Target, a PadR family transcriptional regulator from Micrococcales (possibly a single domain): MNMRFPFSLGVKHRLSGHVMIEPMKEPGALREWQRGVLSPGVLATLADGAAHGYAIAQYLQHMGIGSLKVGILYPVLNRLEADGLVNSHWSEGDRGPGKKVFEITVLGSQQLQSMREEWPRFATAVANLLDADVARPQN

Starting nanobody: QVQLQESGGGLVQAGGSLRLSCAASGNIFSLMIMGWYRQAPGKEREFVAGILGRRTQYADSVKGRFTISRDNAKNTVYLQMNSLKPEDTAVYYCAAYRIDLDKDYWGQGTQVTVSS

Modelled complex:
Amino acid sequence: MNMRFPFSLGVKHRLSGHVMIEPMKEPGALREWQRGVLSPGVLATLADGAAHGYAIAQYLQHMGIGSLKVGILYPVLNRLEADGLVNSHWSEGDRGPGKKVFEITVLGSQQLQSMREEWPRFATAVANLLDADVARPQN
Amino acid sequence: QVQLQESGGGLVQAGGSLRLSCAASGNIFSLMIMGWYRQAPGKEREFVAGILGRRTQYADSVKGRFTISRDNAKNTVYLQMNSLKPEDTAVYYCAAYRIDLDKDYWGQGTQVTVSS
């Protein structure tokens, strides 16, 4: 039997040290940080492709945002839809949470671009407040 | 369904460079973990490099010498291999994991041979 992504990319058992992109460790304050960045995080995910909520949560976890509970993610998605930043539709023949597919709108893409332009300065300010070295942001 | 086709393998002298390409068919490149594995004769297949969005990860044996990158417009992922050593000789496989389907896909492999 050929191994697929047994320990590097697979998520069957969350295999430490062998996943291709290891999830970041969750510190005690991470939930508050998650809530603060879910809007830009969701928009960035959907700019990469339309997705249902489970896929969005898994993508964000792999990107280092941490594990997300459904009860935290869906209110953000619903608000973004109400603000016109994403659209949704049900997958063919299906109804219910997790099968509703979201996609970014033109307005959502514009908002995301503004967030991308502003983020480096904001991230640097937070790092300075926390006495943390952030190696990469320009400016 | 996702199909992966590697190219760019070949014979190169030690110290040389080579760039592998993996063309993916399908419309989900952005929500896929993409990567490269390699298998030398008589050895187990081993992880080389992976990419998800803008995050990358490398095996220790290739850090600083290999670079994974992606071009979403071309549905293609690349492995730039510099400072090649005979120990890098292997069949290199492109691999993809579709997060939304919990499914993985493998290419057929491309041979890289590094002569001393």

The target site combines helical residues (Thr45, Asp48, Ala55, Gln58, Tyr59, His62, Met63) with loops at the N-terminus, Gly49 to His52, and Asp94 and Arg95. Numbering is sequential along each chain, not by an antibody scheme. Every structure and binding effect here is computed rather than measured.

Each mutant makes swaps in the incumbent, the best nanobody so far, and is compared with it. The first incumbent is the starting sequence, which has no reliable binding pose.

## Mutant 1

G53S and R55E, both in CDR2, are predicted to impair binding. They add a hydroxyl and reverse a charge, but with neither design reliably placed, no contact explains the loss.

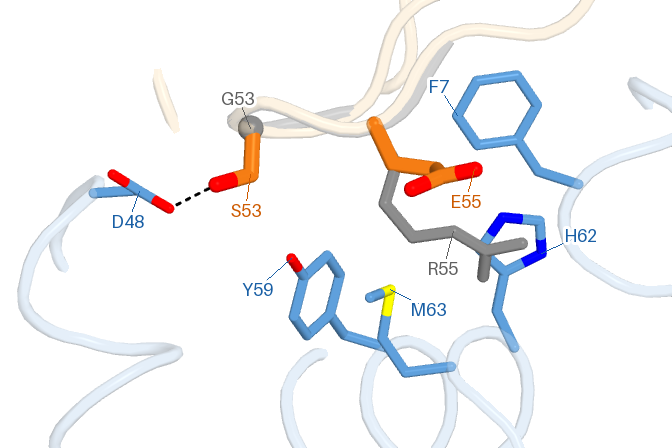
G53S and R55E near target Tyr59, His62 and Met63, with the old binder overlaid on the new pose (old side chains gray, new orange, target blue). The close-ups each come from a single predicted structure, whose polar contacts are dashed; only those that persist from model to model count as bonds in the text.

## Mutant 2

With S30R, L52Y, R55N and D102S, predicted affinity decreases. The swaps span all three CDRs, and the pose remains too uncertain to say why.

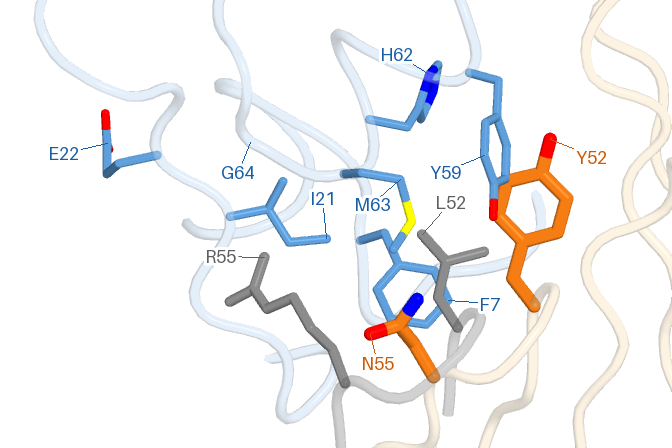
L52Y and R55N with target Phe7, Tyr59, His62 and Met63.

## Mutant 3

G50E in CDR2 plus D102F in CDR3 is predicted to be deleterious. Both add bulk, but there is no dependable interface to interpret.

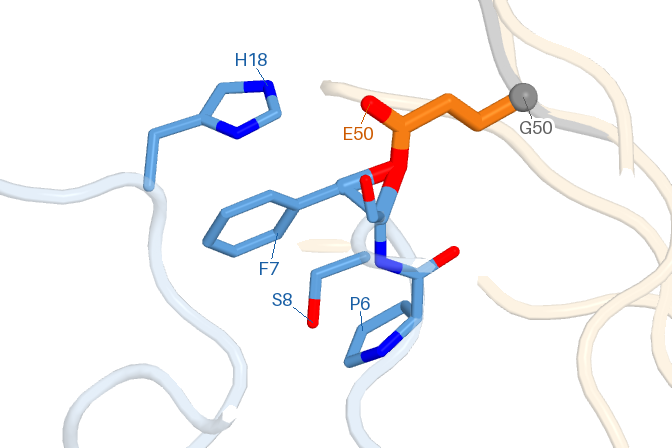
G50E near target Pro6, Phe7 and His18, with the old binder overlaid on the new pose.

## Mutant 4

L101E is predicted to be neutral. Making this CDR3 side chain acidic leaves the pose unresolved, and the incumbent stays.

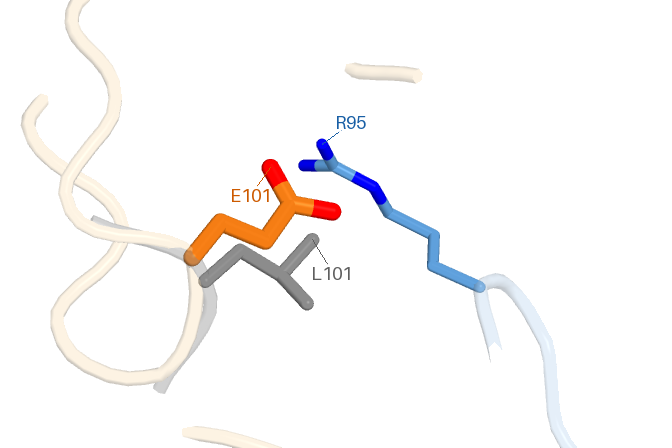
L101E near target Arg95, with the old binder overlaid on the new pose.

## Mutant 5

The mutant with G35R, G50R, G53L and R55A is predicted to bind more weakly. Replacing glycines with large residues could strain the fold, though no trustworthy pose supports that inference.

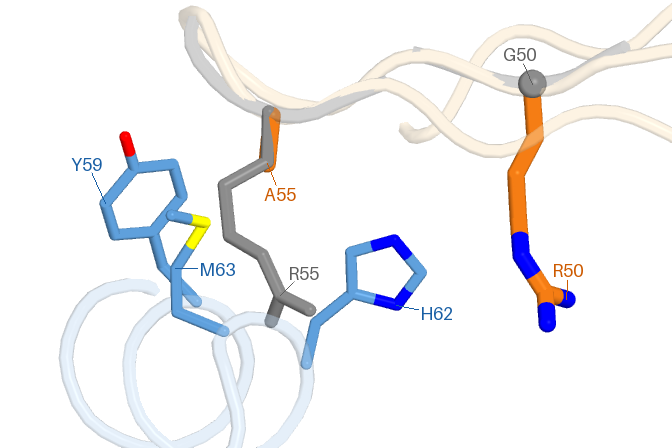
G50R and R55A near target Tyr59, His62 and Met63, with the old binder overlaid on the new pose.

## Mutant 6

L31N weakens predicted binding. This lone swap suggests CDR1 prefers a hydrophobic leucine here to a polar amide, although neither has clear contacts.

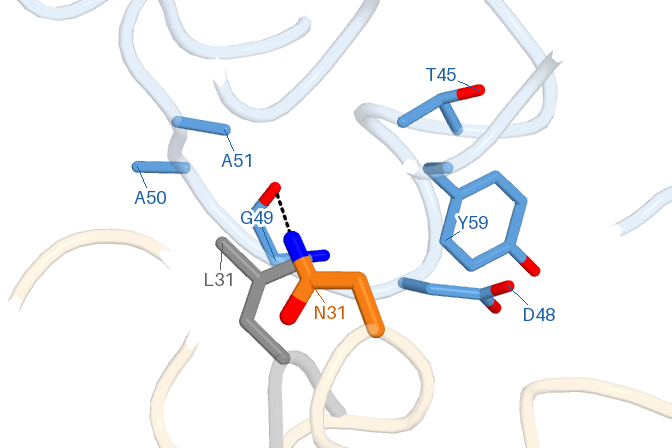
L31N with target Thr45, Asp48, Gly49 and Tyr59.

## Mutant 7

S30T, G35Q, I51L and D104S leave predicted affinity about the same. No definite pose emerges, so the starting sequence remains the incumbent.

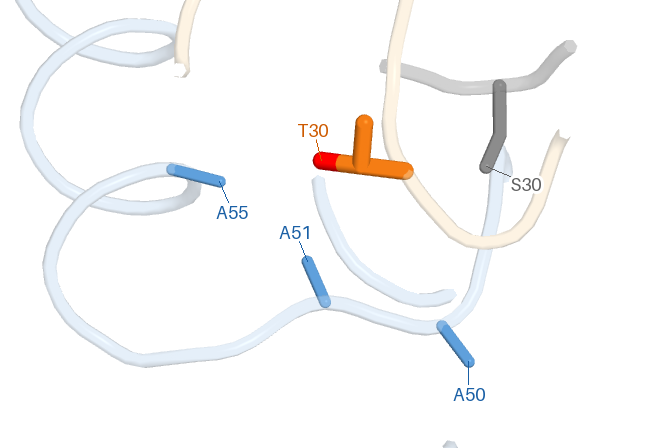
S30T near target Ala50, Ala51 and Ala55, with the old binder overlaid on the new pose.

## Mutant 8

With Q57E and D100N, predicted affinity increases greatly. The nanobody now docks convincingly: its CDR2 Glu57 rests against target Phe7, and its CDR3 Asn100 hydrogen-bonds to the backbone of target Ala50. Unlike aspartate, asparagine can donate a hydrogen bond and has no charge to bury, which may suit this loop. Neither swap is tested alone, and both carry forward.

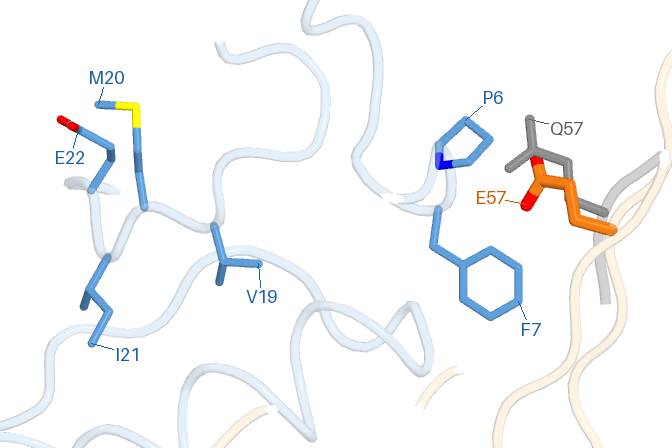
Q57E with target Pro6, Phe7 and Val19 to Glu22.

## Mutant 9

G53K is predicted to improve binding. The CDR2 glycine only grazes target Tyr59, whereas lysine lies against target Met63, plausibly filling space with its long hydrocarbon stem. Binder Tyr97 also gains a hydrogen bond to target Arg4, and binder Trp106 meets target Met3. This becomes the incumbent.

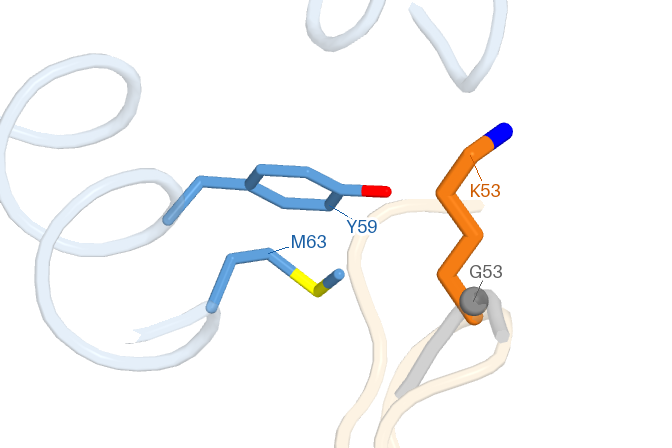
G53K with target Tyr59 and Met63.

## Mutant 10

After I33S and L52I, predicted binding is much weaker. In the incumbent, CDR1 Ile33 contacts target Phe5 and His62, and CDR2 Leu52 sits against target Tyr59, His62 and Met63. The mutant loses its defined pose. Shrinking one hydrophobic side chain and moving the branch of the other may spoil a close fit, though either could be responsible.

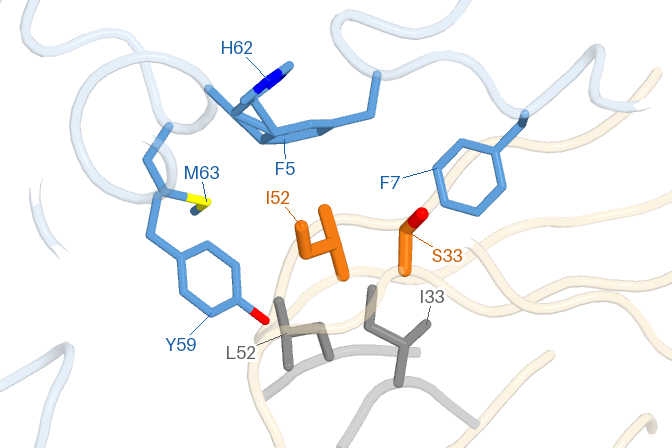
I33S and L52I with target Phe5, Phe7, Tyr59, His62 and Met63.

## Mutant 11

L52Y, Y58R, D102G and D104R are predicted to be strongly deleterious, and no reliable pose survives. The swaps put a larger ring in binder Leu52's place on the helix and remove binder Tyr58, which touches target Asn139. They also delete binder Asp102's salt bridge with target Arg4 and turn binder Asp104, which brushes that arginine, positive. Crowding and charge repulsion are both plausible causes.

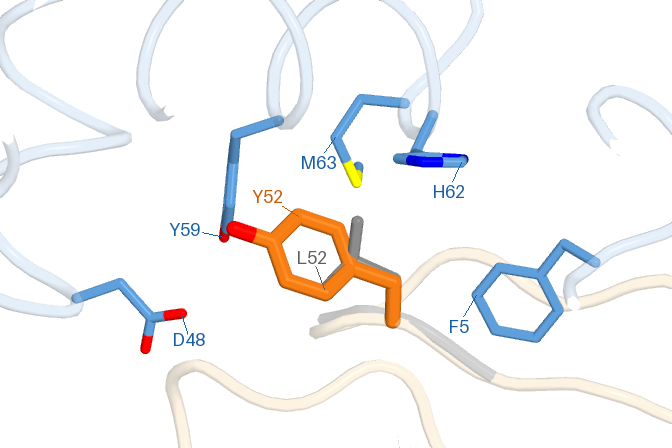
L52Y near target Tyr59, His62 and Met63, with the mutant overlaid on the earlier pose.

## Mutant 12

The mutant carrying M32N, R55L, I99F and K103R is predicted to bind more tightly, in a shifted pose. In CDR3, Ile99 contacts target Ala55 and Tyr59, while the broader Phe99 covers target Gln58, Tyr59 and His62. Binder Arg103 forms a salt bridge with target Asp94 that lysine lacked, despite the like-charged target Arg95 nearby. CDR2 Leu55 keeps the old arginine's contact with target Met63 but loses Phe7 and a hydrogen bond to the His62 backbone. CDR1 position 32 has no lasting contact either way.

Elsewhere, binder Leu31 gains target Thr45, and binder Asn100 gains packing and a backbone hydrogen bond at target His52. Binder Tyr97 and Asp102 lose their bonds to target Arg4. Better coverage of the helix and adjoining loop may outweigh those losses, but no single swap can be credited. All four enter the incumbent.

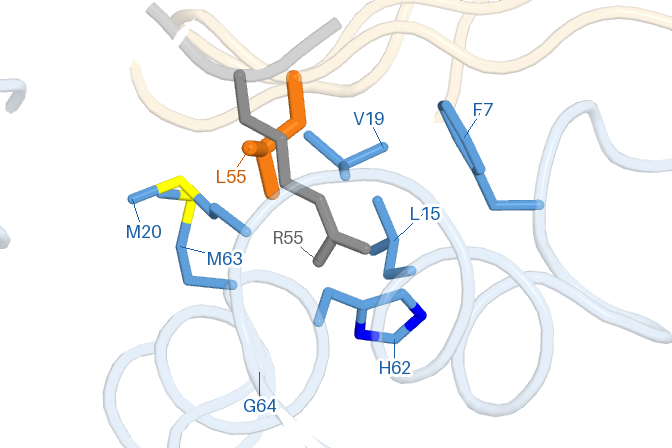
R55L with target Phe7, His62, Met63 and Gly64.

## Mutant 13

L55I and F99R sharply decrease predicted affinity, leaving the pose uncertain. Binder Leu55 had rested on target Met63, and binder Phe99 on target Gln58, Tyr59 and His62. A flexible, charged arginine is probably a poor substitute for that ring, though the isoleucine may contribute.

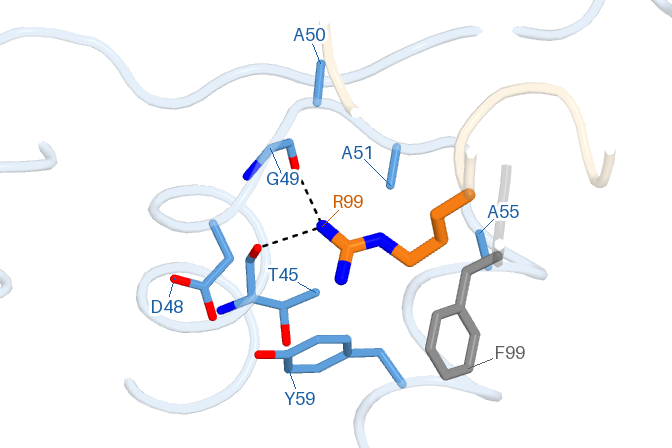
F99R with target Asp48, Ala55 and Tyr59.

## Mutant 14

L31P, E57D, Y97K and N100L are predicted to impair binding severely, and the docking becomes unreliable. Binder Glu57 and Tyr97 have no persistent contacts in the incumbent, so the other swaps are likelier causes. Proline removes the leucine that spans target Thr45, Asp48, Gly49 and Tyr59. Leucine at binder position 100 cannot make asparagine's side-chain hydrogen bonds to the backbone of target Ala50 and His52.

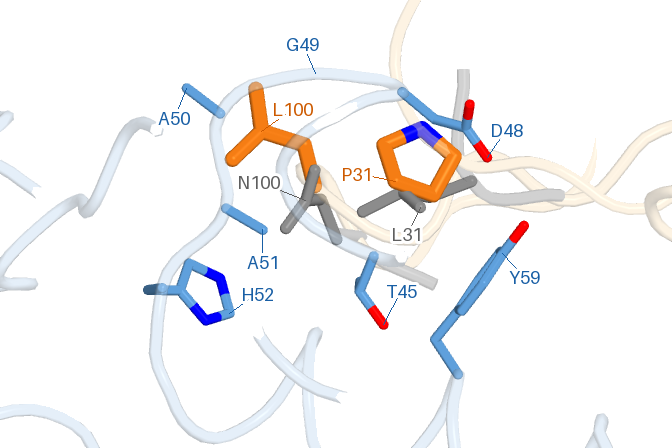
L31P and N100L with target Thr45, Asp48 to His52, and Tyr59.

## Mutant 15

S30G has essentially no effect on predicted binding. CDR1 Ser30 hydrogen-bonds to the backbone of target Asp48, while glycine only skims Asp48 and Gly49. The pose shifts and binder Lys53 gains packing against target Asp48, perhaps compensating. The incumbent stays.

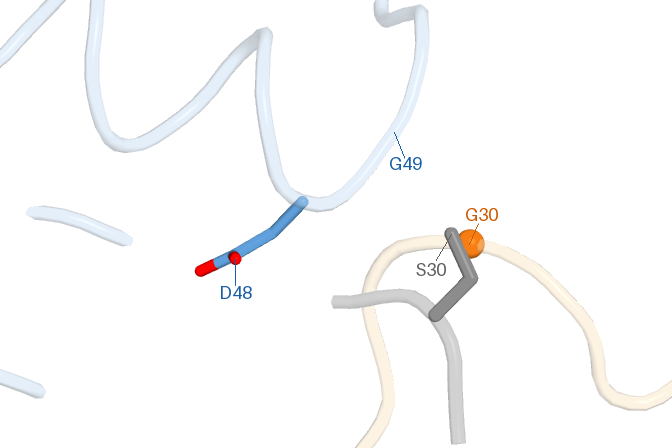
S30G with target Asp48 and Gly49.

## Mutant 16

G35F in CDR1 with I51L in CDR2 is predicted to be neutral. Neither position holds a target contact before or after. The pose moves and binder Asn100 loses packing and a hydrogen bond at target His52, so the contacts do not explain the even result. Neither swap is kept.

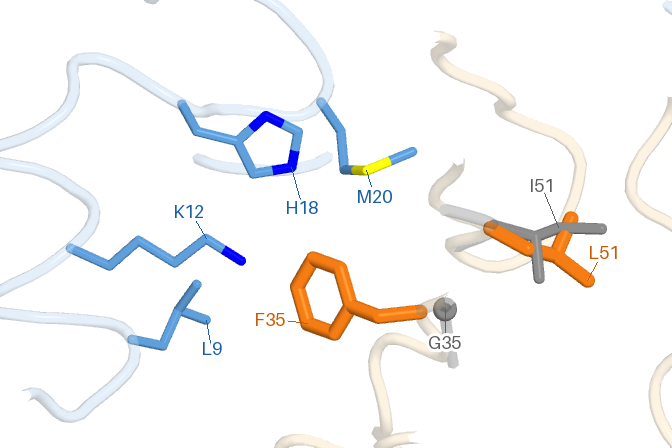
G35F and I51L with target Leu9, Lys12, His18 and Met20, and the old binder overlaid on the new pose.

## What the target wants

The best design is mutant 12, which carries M32N, G53K, R55L, Q57E, I99F, D100N and K103R and is predicted to bind far more tightly than the start.

Final sequence: QVQLQESGGGLVQAGGSLRLSCAASGNIFSLNIMGWYRQAPGKEREFVAGILKRLTEYADSVKGRFTISRDNAKNTVYLQMNSLKPEDTAVYYCAAYRFNLDRDYWGQGTQVTVSS

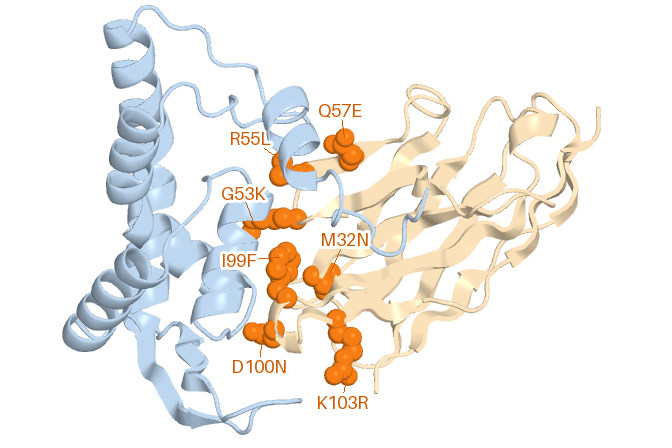
The final complex, with the target pale blue, the binder pale orange and side chains changed from the start as orange spheres.

The predictions favor hydrophobic cover for the target's Tyr59, His62 and Met63, supplied by binder Leu31, Ile33, Leu52, Leu55 and Phe99. Binder Ile33 and Leu52 also meet target Phe7, while framework Tyr37 and Phe47 hold target Met3.

Around that core, they favor a neutral amide at binder position 100 for the backbone of target Ala50 and His52. Long basic side chains suit binder positions 53 and 103: in the final model, Lys53 lies on target Met63 and pairs with Asp48, and Arg103 pairs with target Asp94, which binder Leu101 also touches. Binder Ser30's hydrogen bond appears dispensable.

The predictions disfavor making binder positions 31, 33 or 99 polar, reshaping Leu52 or Leu55, and removing Asn100's amide. Most of those warnings rest on combined swaps, so they are firmer for the interface as a whole than for any one residue.